# Side-chain preferences of a minibinder against a 4'-phosphopantetheinyl transferase

The target is a 4'-phosphopantetheinyl transferase domain-containing protein from Myxococcota. Its binding site combines helices, strands and loops, with hydrophobic side chains lying among acidic and basic ones.

Target sequence: MTPPPEVPGVSWGTARIGEEGAPPAELDRLGPDPTERRRATFVAGRRAAHRALEAHLLEANLLGANTAEALRVDADAHGKPTVSRPGVELSITHAGGWALAAASRAPLGVDLVEREPLSDAFAAEAFAAGELAAWRAWEPDPVLARCLAFAGKEAALKWLGVGMGLPLQKVRVLPEGRHATVFHPDGRVRLGLVHFQLAPELWAVLLAGGRLAR

Starting binder, 64 residues in three helices: MKEKIEELKKALAESAEEDHYKKIKKQLKKLLKEAEKDKDSKESKDYIDIIKLLLKRIDKFFDQ

Here is the predicted structure of the unmutated complex.
């Protein structure tokens, strides 16, 4: 595992799925009789989240009587993770045996994706006109480009906080350099774009903060 | 099968409740098994890929 890159205003946490240790306090939010897979991924996600929150509080010089262990991670009506402390944004993702979380004062979305061939049928379902071409121009590896396009779209949906409520093709994500423009039914926004490899064949895409681009 | 997939896609937007997603996931898994019975046809291969996309999205969203 390669540590996430330093990104100003963003704090990271990682955890392996199946890592031993005390269960997170939020385990009681997991419904009755979860599958072993469901429990293990939920636990890893919350561990990553608490590690990101601890780093965030340290960066902000906010640690004291209020440690990251005292914070709770819940979810809003759309399933987006929320933090019991106001002014903290959180995004959680898992893939390839890992959980990854990012915390910030500004809205963000992060998605982990395994590098694998994604079919033309997958792409036709997921991407709007011109979207995939932009990612192919941005990332030379055509297999990875399609995976990063998908991760970028998932990250954008997380940034928007709409859960599964917005069809994939209603959001278009166009990368350019260190930014991406996200088009959605209510407007557009220009966000910071970061990508990195967390582990062999395992990549992350972060969309973060930015400023209004309307 | 196409019609059923589209119905399940619309249903995903109706609620963020855990039981709602479990129900849809179960139906998608049934459709996946049906499509895999004729996996050599182009149409069935496309449905397999689309169903797997939807299942992947449910798992990512549900476990965040």
């Amino acid at each position: 595992m390669t540590p996430p890159p330093e990104v100003p205003g963003v704090s990271w946490g990682t955890a392996r799925i199946g890592e031993e240790g005390a269960p997170p306090a939020e385990l009681d939010r997991l419904g009755p009789d979860p599958t072993e897979r469901r429990r293990a991924t939920f636990v890893a996600g919350r561990r990553a989240a608490h590690r990101a929150l601890e780093a965030h509080l340290l960066e902000a010089n906010l640690l004291g009587a209020n440690t990251a262990e005292a914070l709770r991670v819940d979810a809003d009506a759309h399933g987006k993770p929320t933090v019991s402390r106001p002014g903290v944004e959180l995004s959680i993702t898992h893939a390839g045996g890992w959980a990854l979380a990012a915390a910030s004062r500004a809205p963000l979305g992060v998605d982990l994706v395994e590098r694998e061939p994604l079919s033309d049928a997958f792409a036709a379902e997921a991407f709007a006109a011109g979207e995939l071409a932009a990612w192919r121009a941005w990332e030379p590896d055509p297999v990875l480009a399609r995976c990063l396009a998908f991760a970028g779209k998932e990250a954008a949906l997380k940034w928007l906080g709409v859960g599964m409520g917005l069809p994939l093709q209603k959001v278009r994500v166009l990368p350019e350099g260190r930014h991406a423009t996200v088009f959605h039914p209510d407007g557009r926004v220009r966000l910071g774009l970061v990508h990195f490899q967390l582990a062999p064949e395992l990549w992350a895409v972060l969309l973060a903060g930015g400023r209004l681009a309307r | 099968m196409k019609e059923k997939i589209e119905e399940l896609k619309k249903a995903l937007a109706e609620s963020a409740e855990e039981d709602h997603y479990k129900k849809i996931k179960k139906q998608l898994k049934k459709l996946l098994k049906e499509a895999e019975k004729d996996k050599d046809s182009k149409e069935s291969k496309d449905y397999i890929d689309i169903i797997k996309l939807l299942l992947k999205r449910i798992d990512k969203f549900f476990d965040q």

All structures and binding changes here come from a computational model, and none has been observed experimentally. Each step mutates the template, the best design so far, which is retained unless a variant improves on it. Mutated residues belong to the binder, and their contact partners belong to the target.

## The Met164 loop and the surface around Glu125

Step 1 is E18A/D46F/F61I. Glu18, in helix 2, forms a salt bridge with Arg38. In helix 3, Asp46 rests on Ala121, and Phe61 on His78, Gly79, Gly163 and Met164. With these mutations, the binder is predicted to bind worse. Phe46 still meets Ala121 and Ile61 keeps Gly163 and Met164, but Ala18 has no lasting contact. The missing salt bridge may contribute.

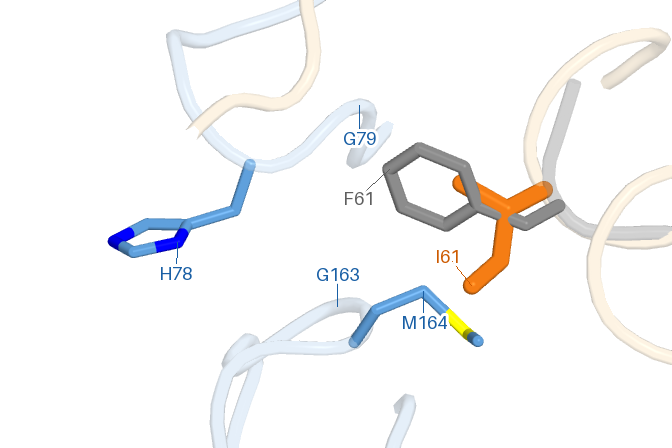
F61I beside target His78, Gly79, Gly163 and Met164, with the old side chain gray, the new one orange and target residues blue. Each close-up shows one of several predicted models, with close polar atoms joined by dashes; the text goes by what most predictions agree on, which may be fewer bonds.

Step 2, K9Y/I50Y/F61I, again replaces Phe61, along with two neighbors of Glu125: Lys9 in helix 1, which pairs with its charge, and Ile50 in helix 3, which lies against it. The variant is expected to bind far less avidly than the template. Tyr9 moves to Met164, Tyr50 stays on Glu125, and Ile61 behaves as before. Losing the ion pair while adding bulk beside Glu125 is a plausible cause.

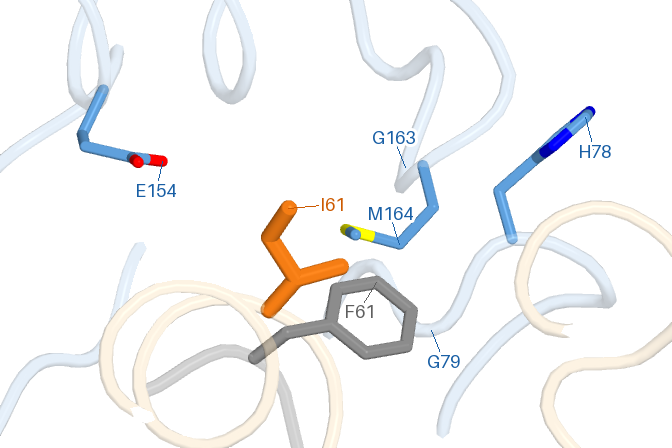
F61I with target His78, Gly79, Glu154, Gly163 and Met164.

Step 3 introduces A16L/I50Y/L53Y. Ala16, in a loop, touches His78, Ile50 touches Glu125, and Leu53 in helix 3 covers Phe122, Glu125 and Phe150. The computed verdict is a large loss. Leu16 keeps His78, Tyr50 adds Phe122, and Tyr53 gives up Glu125. The binder's Asp49 also loses its hydrogen bond to Ser119, suggesting that the rings disturb how helix 3 sits.

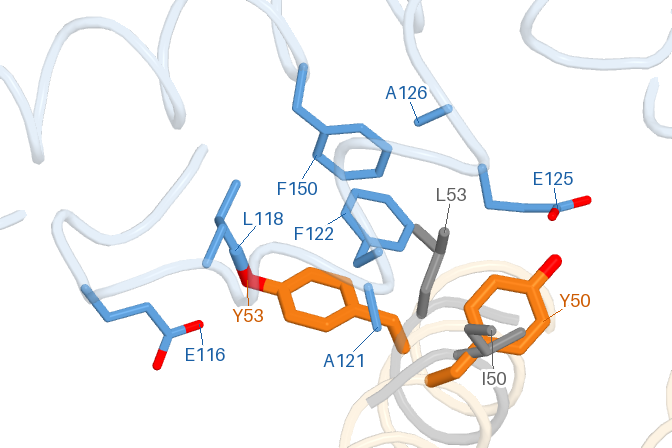
L53Y and I50Y near target Ala121, Phe122, Glu125 and Phe150.

## The charged rim

Step 4 is A16Y/D59Y/K60Y. Ala16 lies on His78. Late in helix 3, Asp59 pairs with Arg37, while Lys60 pairs with Asp111 and hydrogen-bonds to the Leu112 backbone. The mutations are expected to weaken the complex greatly. Tyr16 and Tyr59 form hydrogen bonds to His78 and His94, respectively, but Tyr60 only grazes its surroundings. The new bonds probably cannot make up for the lost charge pairing.

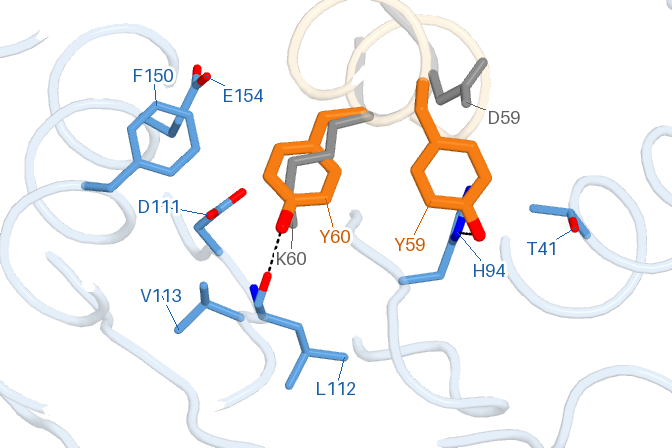
K60Y and D59Y near target His94, Asp111 and Leu112.

In step 5, K9I/K56S/I58V, Lys9 and Lys56 start in salt bridges with Glu125 and Glu116, and Ile58 just brushes Met164. With these changes, predicted binding is much worse. Ile9 hardly reaches Glu125, Ser56 holds no partner, and Val58 remains peripheral. Removing positive charges from this acidic surface is the likeliest explanation.

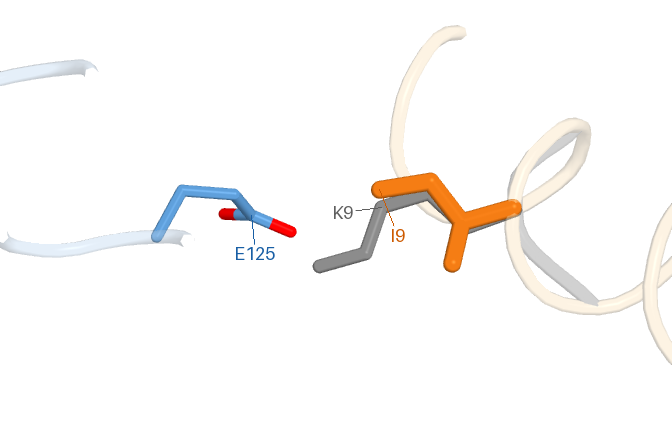
K9I beside target Glu125.

Step 6 is L12A/Y21L/D63N. Leu12 in helix 1 and Tyr21 in helix 2 both rest on Met164. Asp63, at the end of helix 3, pairs with Arg37 and Arg38, hydrogen-bonds to Thr41 and touches His94. The variant is predicted to bind about as well as the template. Ala12 largely withdraws from Met164, Leu21 stays on it, and Asn63 retains only its packing against Thr41 and His94. The Asp63 salt bridges seem dispensable, perhaps because water competes for them, although opposing effects could cancel.

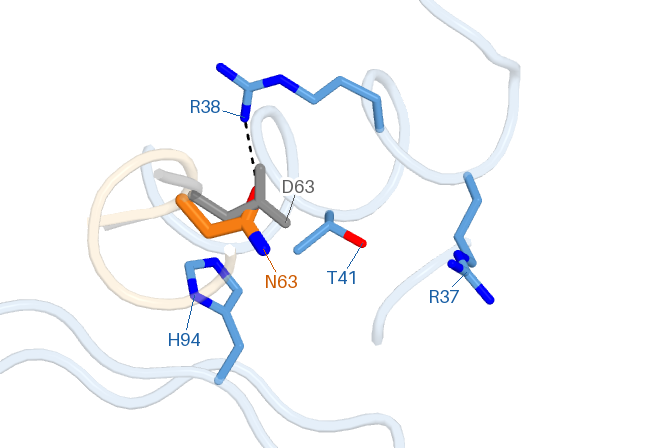
D63N with target Arg37, Arg38, Thr41 and His94.

## Glu154 and the binder's C-terminus

Step 7 combines L12A/E17Q/R57H. Leu12 touches Met164, and the loop residue Glu17 has no regular partner. Arg57, in helix 3, forms a salt bridge with Glu154 amid Phe150, Met164 and Leu168. The computed verdict is a gain, and this variant becomes the template.

His57 hydrogen-bonds to Glu154 and keeps Met164 and Leu168, while Ala12 and Gln17 make little or no contact. Nearby, the binder's Leu53, Ile58 and Lys60 gain packing against Ala126, Met164 and Glu154, respectively. A compact polar ring may let the helix settle closer, though its effect is not isolated.

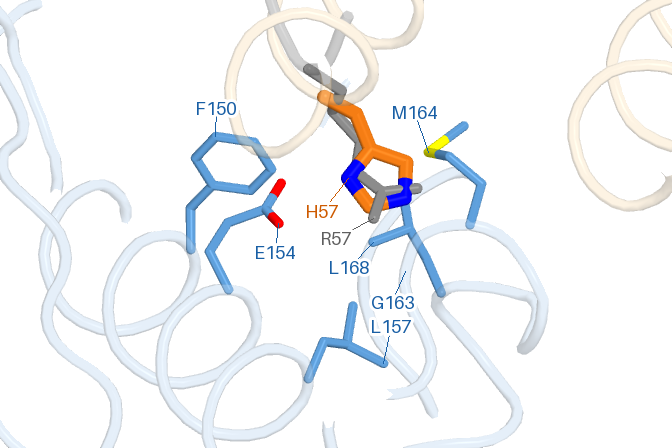
R57H among target Phe150, Glu154, Met164 and Leu168.

Step 8 is E6R/I50D/Q64Y. Glu6 in helix 1 sits near the like-charged Glu125, which Ile50 touches. The terminal Gln64 hydrogen-bonds to the Gly79 backbone and rests on Pro81. This set is expected to weaken the complex severely. Arg6 finds no partner, Asp50 presses a negative charge against Glu125, and Tyr64 lies on Pro81 and Ile92 without the hydrogen bond. Repulsion and the lost bond may both matter.

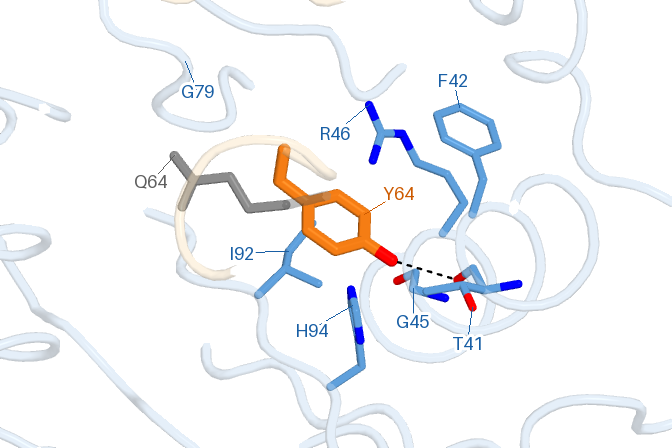
Q64Y near target Arg46, Gly79 and Ile92.

Step 9, H57Y/I58Y/Q64S, replaces the hydrogen-bonding partners of Glu154 (His57) and Gly79 (Gln64), plus Ile58 on Met164. The resulting binder is predicted to bind far worse. Tyr57 lies against Leu157 and Leu168, Tyr58 keeps Met164, and Ser64 bonds to Arg46 through its backbone. Both original hydrogen bonds disappear, which probably accounts for part of the drop.

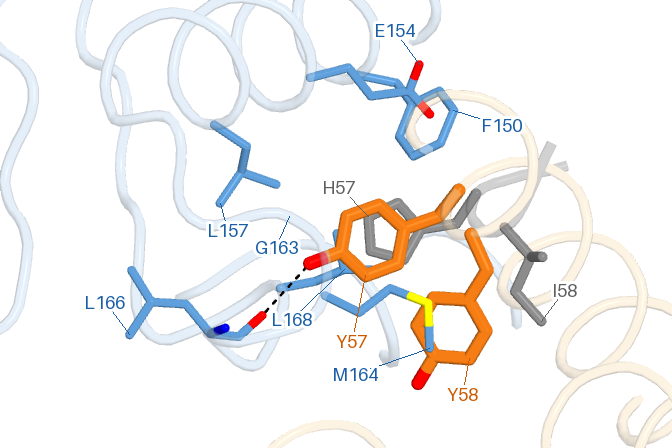
H57Y and I58Y near target Glu154, Leu157, Met164 and Leu168.

In step 10, E18R/Y21D/Q64E, the outgoing residues are Glu18 paired with Arg38, Tyr21 on Met164, and Gln64 on Gly79 and Pro81. The variant is expected to bind less avidly than the template. Arg18 approaches the like-charged Arg29, and Asp21 scarcely meets Met164. Glu64 leaves its former partners to pair with Arg38, a new salt bridge that apparently does not offset the other changes.

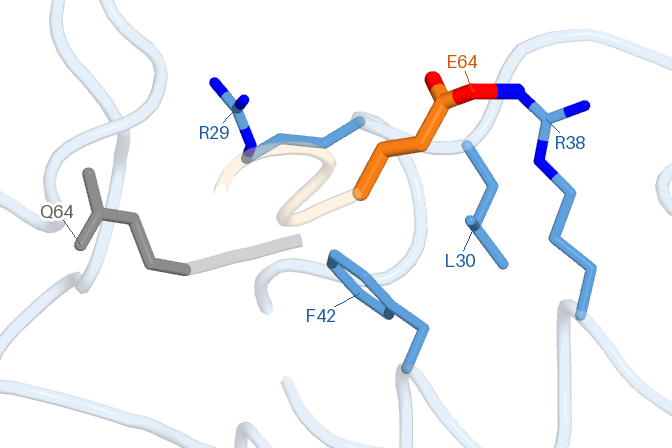
Q64E near target Arg29, Leu30, Arg38 and Phe42, with the old binder superimposed on the new pose.

Step 11 is E18Y/H57M/K60R. Glu18 engages Arg38, His57 engages Glu154, and Lys60 contacts Asp111, Glu154 and the Leu112 backbone. The computed verdict is a heavy loss. Tyr18 only skims Arg38, Met57 keeps just Met164 and Leu168, and Arg60 retains only the Asp111 salt bridge. Positive charge alone may not suffice at position 60, but the other lost polar contacts could equally be responsible.

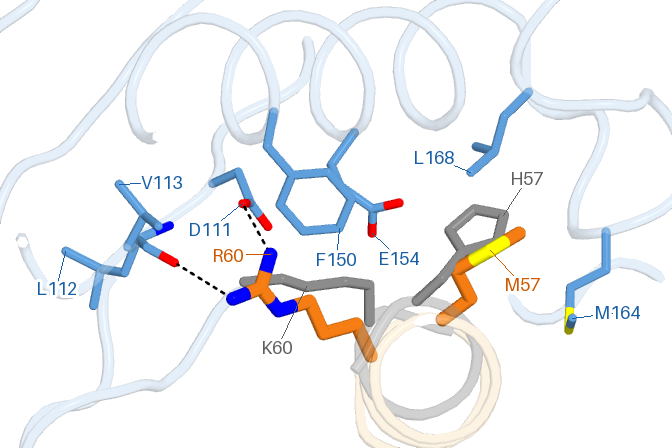
K60R and H57M with target Asp111, Leu112, Glu154, Met164 and Leu168.

Step 12 makes E6M/D49N/H57F. Glu6 is close to Glu125, Asp49 in helix 3 hydrogen-bonds to Ser119, and His57 bonds to Glu154. The mutations are expected to destabilize the complex greatly. Met6 has no stable contact, Asn49 preserves its hydrogen bond, and the binder's Lys9 loses its salt bridge to Glu125. Phe57 meets Leu157, Met164 and Leu168 but cannot hydrogen-bond to Glu154, which suggests that hydrophobic packing is not enough here.

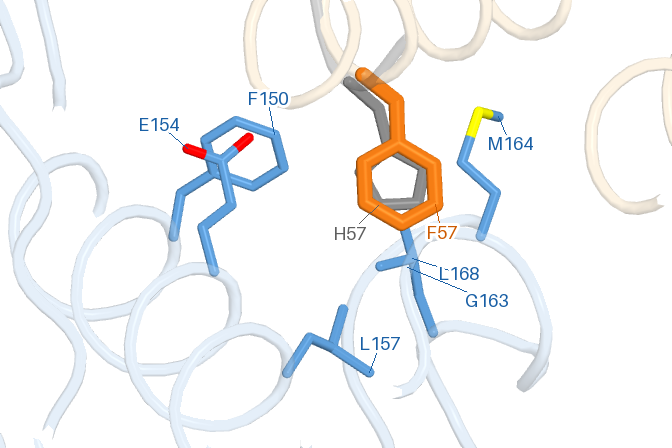
H57F near target Glu154, Leu157, Met164 and Leu168.

## Along helix 3, from Phe122 to Gly79

Step 13 is A16V/D49Y/L53F. Ala16 touches His78, Asp49 bonds to Ser119, and Leu53 is now surrounded by Phe122, Glu125, Ala126, Phe150 and Leu168. With these replacements, the binder is predicted to bind much worse. Val16 adds Ala77, Tyr49 touches Ser119 without a hydrogen bond, and Phe53 reaches only Leu118 and Phe122. As with tyrosine earlier, a flat ring seems to fit this pocket less well than branched leucine.

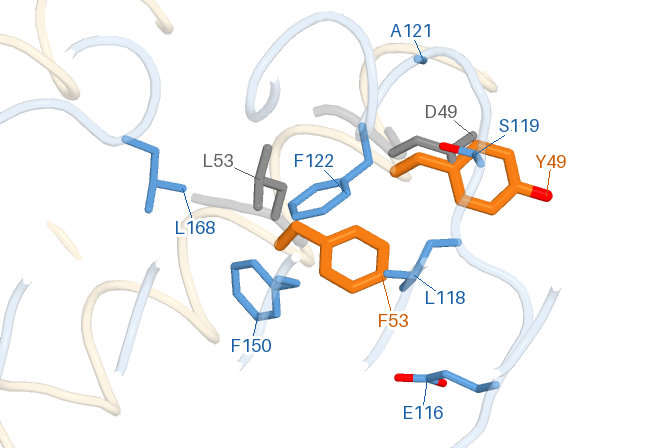
L53F and D49Y near target Leu118, Ser119, Phe122 and Phe150.

Step 14, A12E/H57R/D63Q, alters Ala12 at the edge of Met164, His57 on Glu154, and Asp63, which engages Arg38 and His94. The variant is expected to bind less tightly than the template. Glu12 lies against Met164, Gln63 touches Thr41 and His94, and Arg57 regains its salt bridge. The binder's Leu53 and Ile58 lose the packing gained in step 7, consistent with histidine allowing a closer fit.

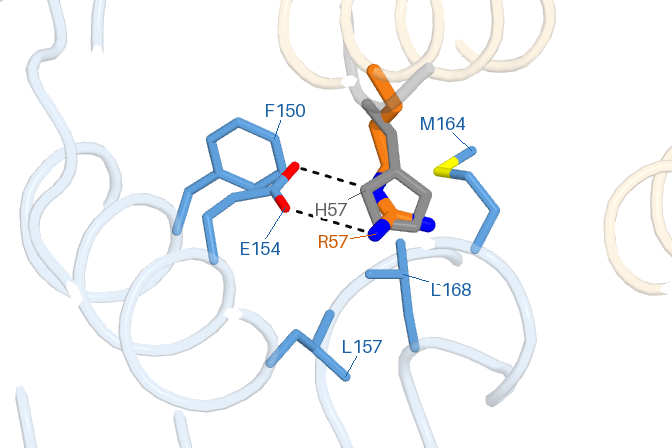
H57R among target Phe150, Glu154, Met164 and Leu168.

Step 15 is L28A/F61V/D63N. Leu28 in helix 2 has no lasting target contact, Phe61 covers Leu157, Gly163 and Met164, and Asp63 pairs with Arg38 and contacts His94. The computed verdict is a gain, and the variant becomes the template.

Ala28 remains off the interface, Val61 keeps Gly163 and Met164, and Asn63 hydrogen-bonds to Arg38. The binder's Ala12 and Ala13 now rest on Met164, and its Glu18 reaches Leu30. A smaller residue at 61 may let helix 1 approach, but the similar isoleucine appeared only in poorer variants, so the contacts do not settle the cause.

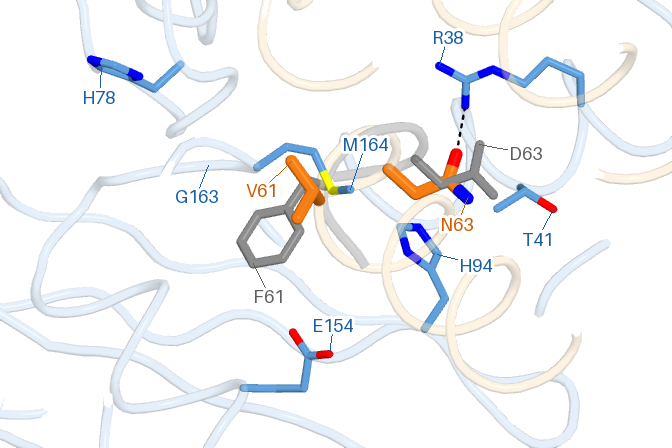
F61V and D63N near target Arg38, His94, Gly163 and Met164.

Step 16 introduces L54W/K56V/Q64L. Leu54 in helix 3 grazes Met164, and Lys56 pairs with Glu116 while lying across Phe122 and Phe150. Gln64 bonds to Gly79 and touches Lys80, Pro81 and Lys158. The set is expected to weaken the complex. Trp54 hydrogen-bonds to Glu125 and meets Met164 and Leu168, but Val56 keeps only Phe150, and Leu64 keeps Pro81 while adding a backbone bond to Arg46. The lost polar contacts probably outweigh what tryptophan adds.

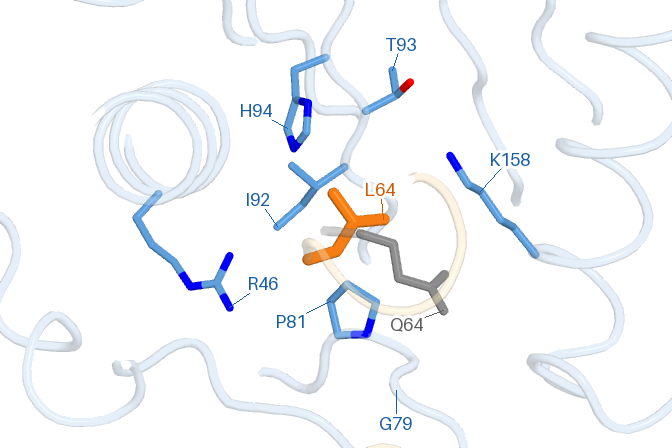
Q64L near target Arg46, Gly79, Pro81 and Lys158.

Step 17 is E18K/V61H/Q64S. Glu18 contacts Leu30 and Arg38, Val61 rests on Gly163 and Met164, and Gln64 lies among Gly79, Lys80, Pro81 and Lys158. With these mutations, predicted binding is worse. Lys18 bonds to the Arg29 backbone but brings positive charge near Arg38, and His61 adds a hydrogen bond to Glu154. Ser64 keeps the Gly79 bond without the surrounding packing. Charge reversal and the shorter terminal side chain are both plausible causes.

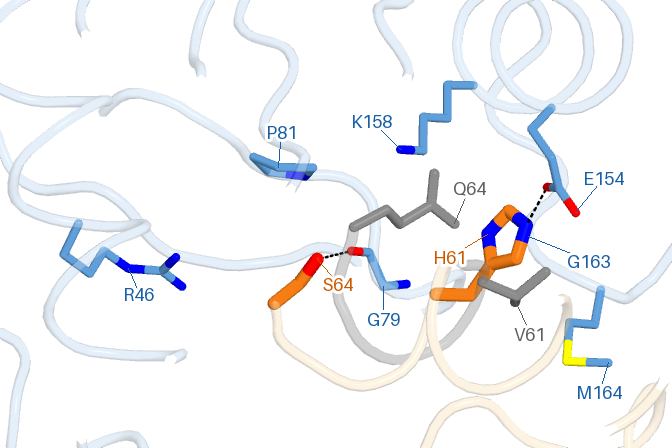
Q64S and V61H near target Gly79, Pro81, Glu154 and Met164, with the old binder superimposed on the new pose.

## What the target wants from a binder

The best design is the step 15 variant, carrying L12A/E17Q/L28A/R57H/F61V/D63N. It is predicted to bind better than the starting binder, and its interface is modelled with confidence.

Final sequence: MKEKIEELKKAAAESAQEDHYKKIKKQAKKLLKEAEKDKDSKESKDYIDIIKLLLKHIDKVFNQ

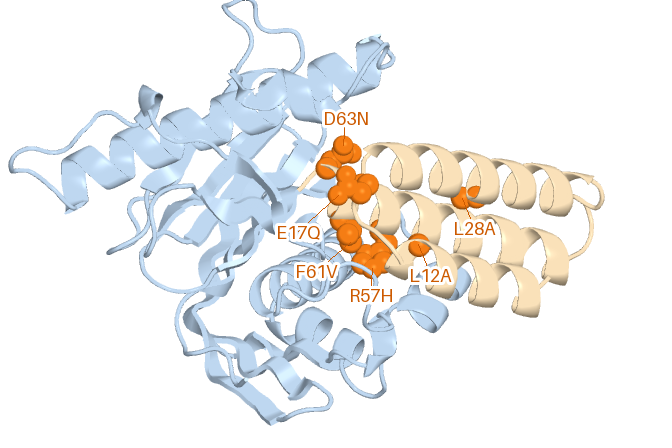
The whole final complex, with the target pale blue, the binder pale orange and side chains that differ from the start as orange spheres.

Because mutations always come in groups, preferences at single positions are inferences. The predictions favor an interface carried by binder helix 3, with leucine at 53 against the target's Phe122 and Phe150, isoleucine at 50, and a compact hydrogen-bonding histidine at 57 facing Glu154. Lysines at binder positions 9, 56 and 60 match the target's Glu125, Glu116 and Asp111. Glutamate at 18 complements Arg38, aspartate at 49 bonds to Ser119, and glutamine at 64 supplies both a bond to Gly79 and packing around it. Alanine at 12 and valine at 61 suffice around Met164, and position 63 needs no charge.

The predictions disfavor aromatic rings at binder positions 50, 53 and 60, larger residues at 16, acid at 50, and positive charge at 18. Above all, they argue against trading the polar contacts at 18, 56, 57, 60 and 64 for hydrophobic packing.